Designing a Minibinder Against a Dienelactone Hydrolase

A tryptophan on a strand of the dienelactone hydrolase from Streptosporangiaceae was the landmark of this binding site. Beside it ran a helix bearing acidic glutamates, a glycine and small alanines. A two-helix minibinder of 65 residues was modelled against this surface. All structures and binding effects described here were predicted by computation, and none was measured in a laboratory.

Target sequence: MAEIILLHSAQGLRPGVAVAAETLRAGGHTVRTPDYYDGEVFADIESGLRKRDEVGMEELARRFRAIGGEVSGPVVFAGFSLGAYGAQLLAANHPMARGALLFHGGVTVDEVTDGAWPRHVPVQVHHSEGDPWVDEGEIAELAAAVGPGFEWFTYPGEAHLFADPDLPGYCETSAKLMWERVIAFLSRI

Starting binder sequence: MELTERQREIVARRADDVFRRWEEAQARRAASPEGSEEYEENDRIAQALADLLRFLFRLLDPGGA

This is the structural model for those sequences.
């Protein structure tokens, strides 16, 4: 059974991340929720993205790699939005990676590694069909690169972060279905 | 992988874009001196895009798994 690193969105380590971690722990998993935003949280995505820009993507990648460097055993990297990028970066490059869970995000393989996607690392992607922050073309390329270990789930609507009960875009029906699929994914790892 | 109709449309549009990028990389390679860094870079790009295109088409062809 792998440990899970669950990376918060650009809105910071908000209470909804702890709720997600508890959902996973109830499924029998060990979960850590690192804070890569210096303790800051934001009420909306635009203010969270300003923080992202202030820190800079190069520095954020360094913080993600530092988080990965603290993990020496089998691990699943998971994340929301900006944290999905971090999870993907770590899953592509960490020798102990066993899977990636990408919520409301995902990029092409060449954005996270110079090599091919590792054959032993399955990926599950979840996003709203109309989410303006998700580039579905990049998800399609990722699906092609990962191949048989890739699962691509979409949900009705346009809400970003639809699984966070403390945010306005929360959709209980979609969130429950998402977590059922996540738990099934983890059972196969 | 079983795709929804909407996901199939997304994959198809991306495949069209990748094909266009592949043609451009081939054109840039052809316009470059053989052995140059530019030639080798575009050769690598064209090869990677051709591989990606093959895999995108595999997603669209349910019998091609």
């Amino acid at each position: 059974m792998a440990e899970i690193i669950l990376l918060h969105s650009a809105q910071g380590l908000r209470p909804g991340v702890a709720v997600a971690a508890e959902t996973l722990r109830a499924g029998g998993h060990t979960v850590r929720t690192p804070d890569y935003y210096d303790g800051e949280v934001f009420a909306d995505i635009e203010s969270g993205l300003r923080k992202r820009d202030e820190v800079g993507m190069e520095e954020l990648a360094r913080r993600f790699r530092a988080i990965g460097g603290e993990v020496s055993g089998p691990v699943v990297f998971a994340g929301f939005s900006l944290g999905a990028y971090g999870a993907q970066l770590l899953a592509a490059n960490h020798p102990m990676a066993r899977g990636a869970l990408l919520f409301h995000g995902g990029v092409t393989v060449d954005e996270v590694t110079d090599g091919a996607w590792p054959r032993h690392v399955p990926v599950q992607v979840h996003h709203s069909e109309g989410d303006p922050w998700v580039d579905e073309g990049e998800i399609a390329e990722l699906a092609a690169a990962v191949g048989p270990g890739f699962e691509w789930f979409t949900y009705p609507g346009e809400a970003h972060l639809f699984a966070d009960p403390d945010l306005p875009g929360y959709c209980e029906t979609s969130a429950k279905l998402m977590w059922e699929r996540v738990i099934a994914f983890l059972s196969r790892i | 992988m079983e795709l929804t109709e909407r996901q199939r449309e997304i994959v198809a549009r991306r495949a069209d874009d990748v094909f266009r990028r592949w043609e451009e990389a081939q054109a840039r390679r052809a316009a470059s001196p053989e052995g140059s860094e530019e030639y080798e870079e575009n050769d690598r790009i064209a090869q990677a895009l051709a591989d990606l295109l093959r895999f995108l088409f595999r997603l669209l062809d349910p019998g091609g798994a």

The binder's first helix presented Arg6, Gln7, Ile10, Arg14 and Arg21 to a patch that included the target's Glu129, Asp135, Glu136, Gly137, Glu141 and Trp152. From its second helix, Leu52, Phe55, Leu56 and Leu59 lay along the target's Glu141, Ala143 and Ala144. Each variant was built on, and compared with, the best design up to that point, called the template. Substitutions always refer to the binder.

Valine in place of Leu52 was predicted to improve binding. Both side chains rested against the target's Glu141, so the contacts did not explain the gain. The shorter valine may have fitted more easily beside a glutamate that also paired with binder arginines. This variant became the template.

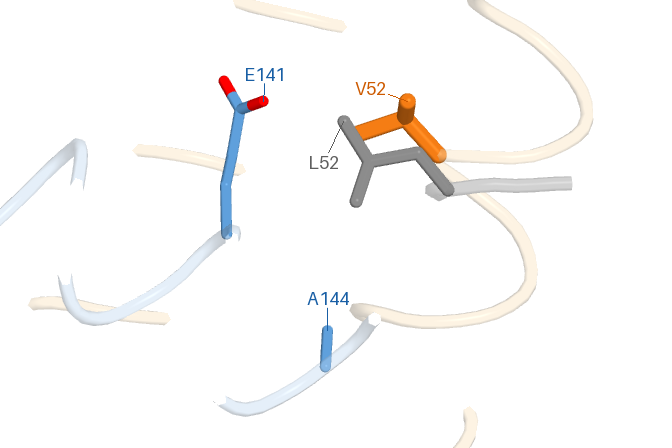
Valine in place of Leu52 near the target's Glu141 and Ala144, with the old side chain gray, the new one orange and target residues blue. Only one of the repeated predictions is pictured each time, with dashes for its possible hydrogen bonds; the discussion ignores those that don't recur across predictions.

Tyrosine in place of Arg14, together with isoleucine in place of Leu56, was computed to be highly unfavorable. Arg14 had lain against the target's Gly137 and formed a salt bridge with Glu141, while Leu56 had touched Ala144. The variant had no reliable docked position. Loss of the charge pair was a plausible cause, but this comparison could not separate the two substitutions.

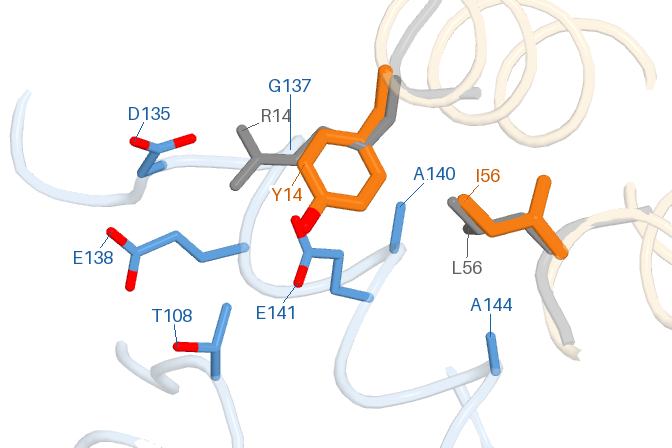
Tyrosine at 14 and isoleucine at 56, overlaid on the template's pose near the target's Gly137, Glu141 and Ala144.

A variant with asparagine in place of Arg6 and valine in place of Ile10 was predicted to bind far more weakly. Arg6 had made a hydrogen bond to the target's backbone at Glu129 and a salt bridge with Glu136, and Ile10 had nestled against Glu136 and Trp152. Both replacements were shorter, and either might have fallen short of its partners, though the modelled complex was too uncertain to tell.

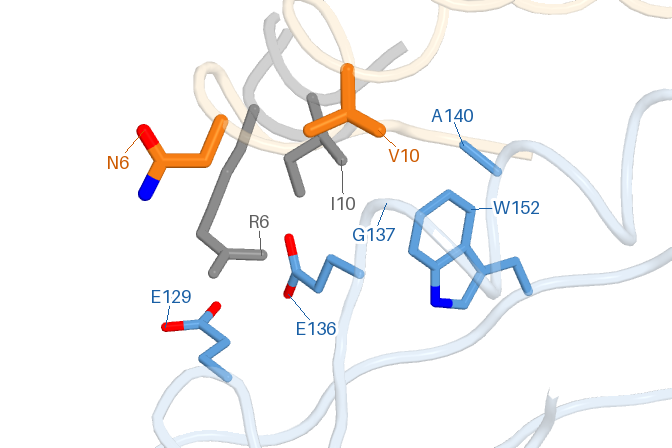
Asparagine at 6 and valine at 10, with the target's Glu129, Glu136 and Trp152.

Histidine in place of Arg14 was predicted to impair binding severely. No convincing arrangement of the complex emerged. Histidine is shorter than arginine and mostly uncharged at neutral pH, so it probably could not sustain the salt bridge with the target's Glu141.

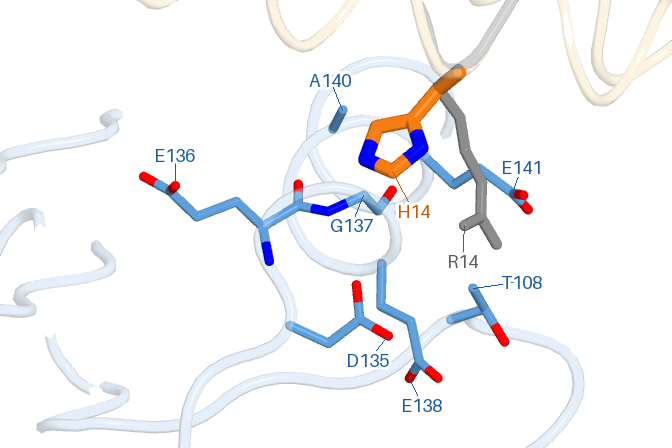
Histidine at 14, overlaid on the template's pose near the target's Asp135, Gly137 and Glu141.

With leucine in place of Arg6 and valine in place of Leu59, the design was expected to be a much weaker binder. Its placement on the target became uncertain. Leucine had no polar group for the bonds Arg6 had made to Glu129 and Glu136, and valine offered less reach toward Ala143 and Ala144, which Leu59 had covered. Either change could have contributed.

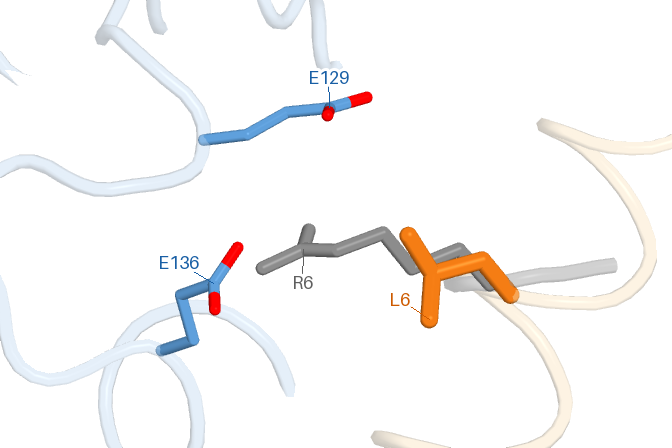
Leucine at 6, overlaid on the template's pose near the target's Glu129 and Glu136.

Glutamine in place of Arg6 was computed to be strongly unfavorable. Changing this position alone was therefore enough to lose a well-defined complex. Glutamine can donate hydrogen bonds, but it presumably lacked the length and charge to engage both the target's Glu129 backbone and Glu136.

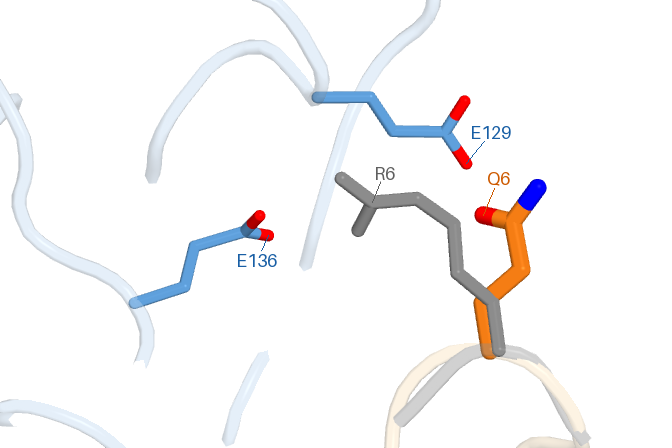
Glutamine at 6, overlaid on the template's pose beside the target's Glu129 and Glu136.

Alanine in place of Arg14 was predicted to impair binding greatly, and the binder could not be placed with confidence. A methyl group could neither pair with the target's Glu141 nor stretch across Gly137. Since alanine suits helices and is too small to crowd its neighbors, the loss suggested that arginine had been contributing useful contacts.

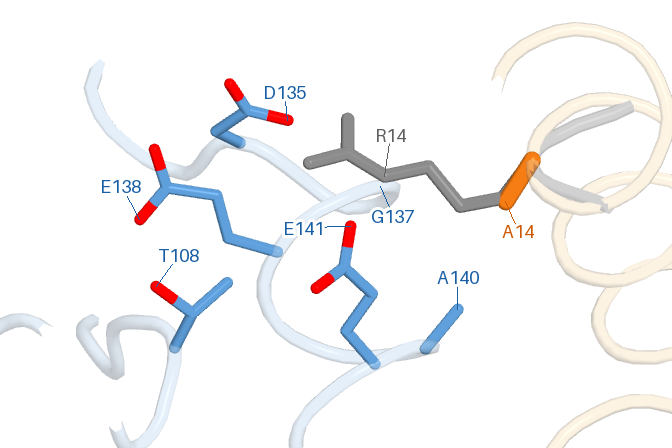
Alanine at 14, overlaid on the template's pose near the target's Gly137 and Glu141.

The variant carrying tyrosine in place of Gln7 was predicted to bind much more weakly. Gln7 had leaned on the target's Trp152 and formed a hydrogen bond with its backbone. An aromatic ring might seem a good partner for tryptophan, but no dependable binding mode was found. The bulky, rigid tyrosine probably could not reproduce the backbone bond.

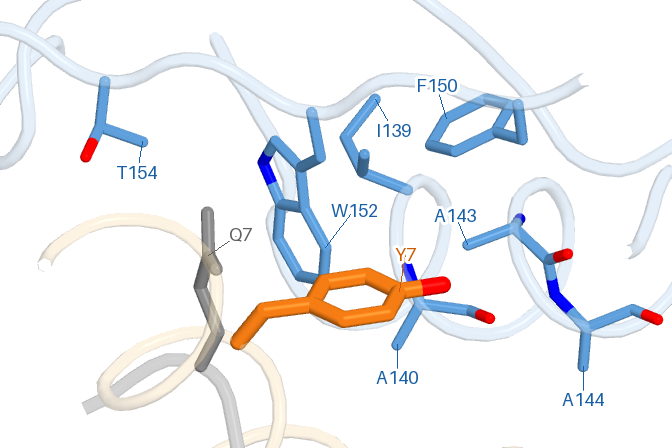
Tyrosine at 7, overlaid on the template's pose near the target's Phe150, Trp152 and Thr154.

Glutamate in place of Arg6 was expected to give a far weaker binder. The substitution reversed the charge facing the target's Glu136 and removed the donor to the Glu129 backbone. Repulsion may have added to the difficulty, although neutral glutamine had also left the complex unresolved.

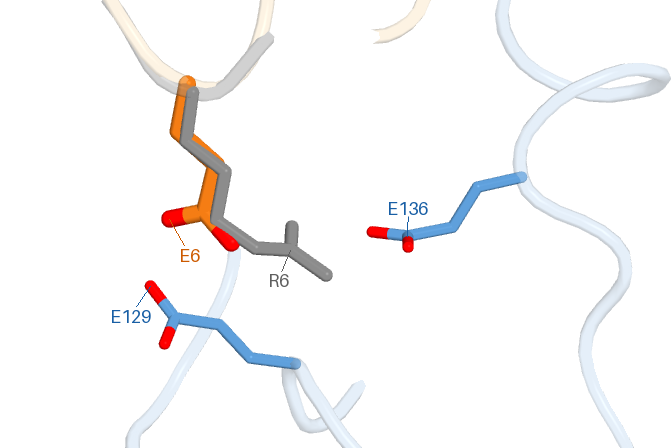
Glutamate at 6, overlaid on the template's pose near the target's Glu129 and Glu136.

Asparagine in place of Leu3, combined with phenylalanine in place of Leu56, was computed to be very unfavorable. Leu3, in the loop before the first helix, had only grazed the target's Trp152, while Leu56 had rested on Ala144. A large ring at 56 might have pushed the helices apart, but without a trustworthy model of the complex neither substitution could be singled out.

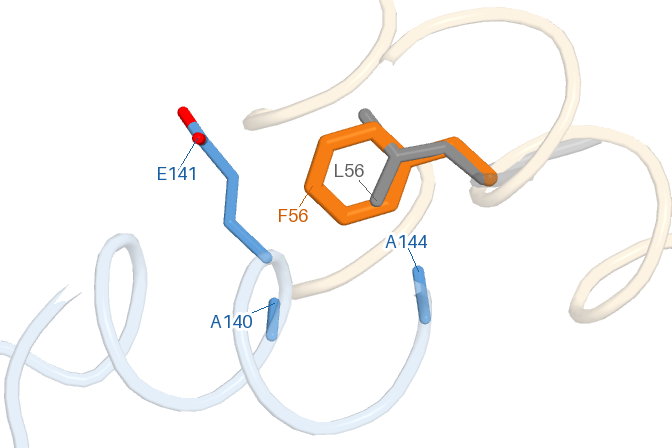
Phenylalanine at 56, overlaid on the template's pose near the target's Ala140, Glu141 and Ala144.

Glutamate in place of Arg14 was predicted to impair binding sharply. It put a negative charge where arginine had paired with the target's Glu141, with Asp135 and Glu138 also nearby. As with histidine and alanine, the binder found no settled position, which pointed to the missing arginine as the shared cause.

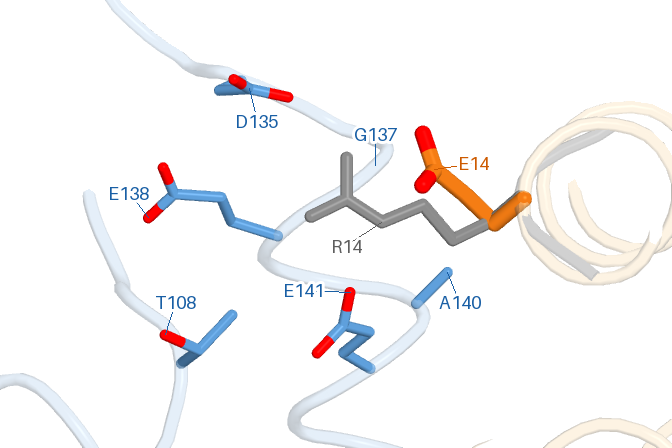
Glutamate at 14, overlaid on the template's pose near the target's Asp135, Glu138 and Glu141.

Glycine in place of Phe55 was predicted to improve binding. The phenylalanine had pressed on the target's Ala144, whereas glycine only brushed it, and the neighboring Leu56 gained a contact with the target's Ala140. Glycine usually destabilizes helices, but removing the ring may have let the second helix settle more snugly against these small residues. The template now carried Val52 and Gly55.

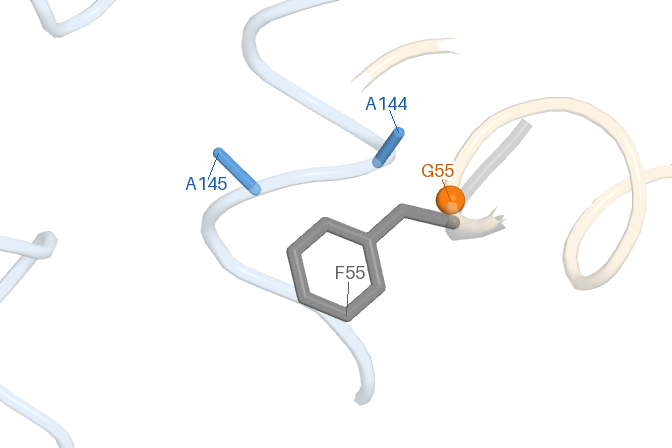
Glycine in place of Phe55, with the target's Ala144 and Ala145.

Tyrosine in place of Arg14, this time alone, was computed to be highly unfavorable. The binding mode again became uncertain, most likely because a neutral ring could not replace the salt bridge to the target's Glu141. Tyrosine could thus have accounted for the earlier result with isoleucine at 56, whose own effect remained unknown.

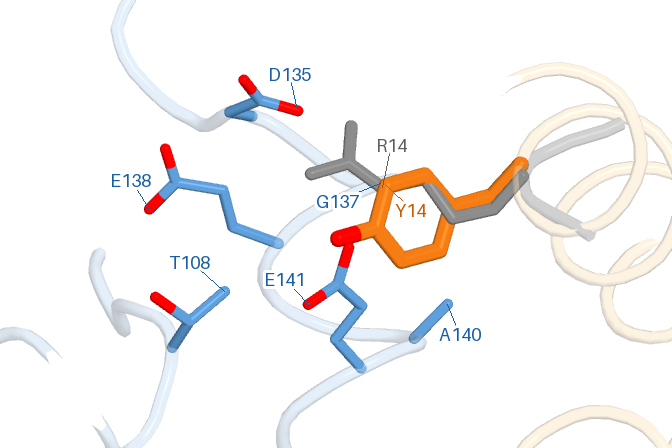
Tyrosine at 14, overlaid on the template's pose near the target's Gly137, Glu138 and Glu141.

With valine in place of Arg14, the binder was predicted to bind far more weakly and had no clear seat on the target. Short, branched and nonpolar, valine offered nothing to the charge on Glu141 and probably covered little of Gly137.

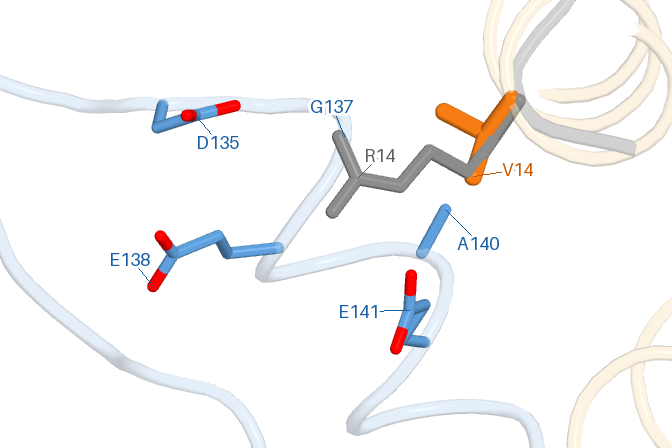
Valine at 14, overlaid on the template's pose near the target's Gly137 and Glu141.

Glutamate in place of Gln7 was expected to make a much weaker binder. The two residues are almost identical in shape, yet the complex could no longer be modelled reliably. Glutamate lacks the amide's hydrogen bond donor, so it may have lost the bond to the target's Trp152 backbone, while also bringing negative charge to an acidic site.

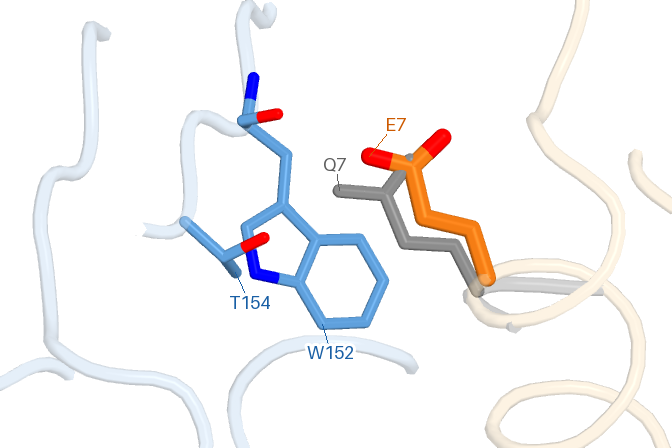
Glutamate at 7, overlaid on the template's pose near the target's Trp152 and Thr154.

Alanine in place of Arg28, together with arginine in place of Ala48, was predicted to improve binding. Neither position, in the first and second helix respectively, touched the target consistently before or after, so contacts gave no explanation. Moving a positive charge might have affected the binder's fold or its attraction to the acidic surface. Both substitutions were kept.

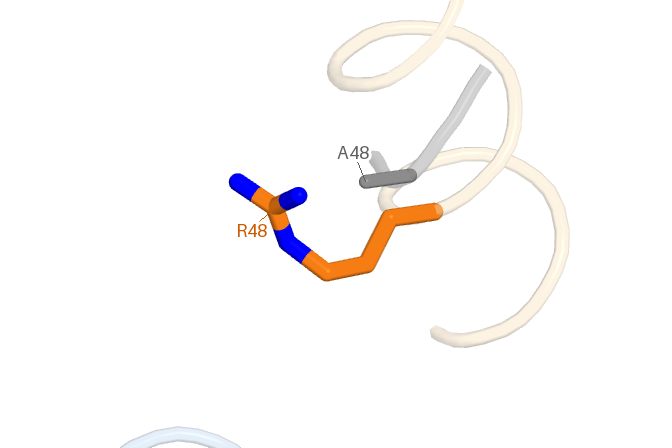
Arginine in place of Ala48, with no target residue close enough to be drawn.

That variant was the best design overall. It differed from the start by Ala28, Arg48, Val52 and Gly55, had a confidently modelled interface, and was predicted to bind far more tightly.

Final binder sequence: MELTERQREIVARRADDVFRRWEEAQAARAASPEGSEEYEENDRIAQRLADVLRGLFRLLDPGGA

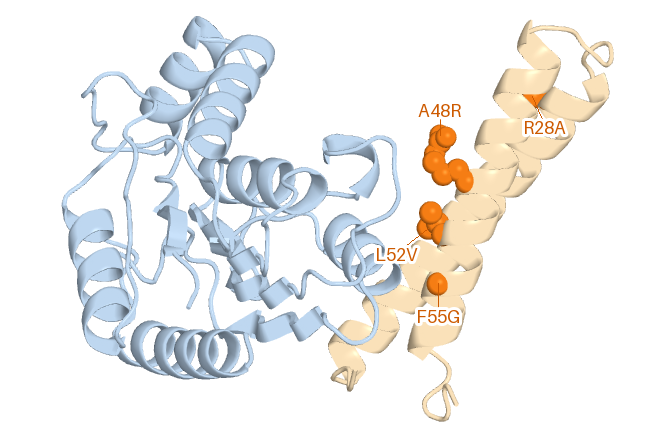
The whole final complex, with the target pale blue, the binder pale orange and side chains that differ from the start as orange spheres.

For this target, the predictions favored long, positively charged side chains at binder positions 6 and 14. Arg6 linked the target's Glu129 backbone to Glu136, and Arg14 linked Gly137 to Glu141. Position 7 called for glutamine's neutral amide, bonded to the Trp152 backbone. Every replacement tried at these three positions was computed to be highly unfavorable, whether acidic, aromatic or shorter.

Around them, Arg21 supplied another salt bridge to Glu141, Leu3 and Ile10 lay against Trp152, and Met1 touched Ala143 and Phe150, although none was varied alone. On the second helix, the predictions favored less bulk, with valine at 52 and glycine at 55. Leu56 and Leu59, also never varied alone, covered the target's Ala140, Ala143 and Ala144. The favored binder thus kept its arginine and glutamine anchors, avoided negative charge at those positions, and met the alanine-rich helix with aliphatic side chains and no large ring at 55.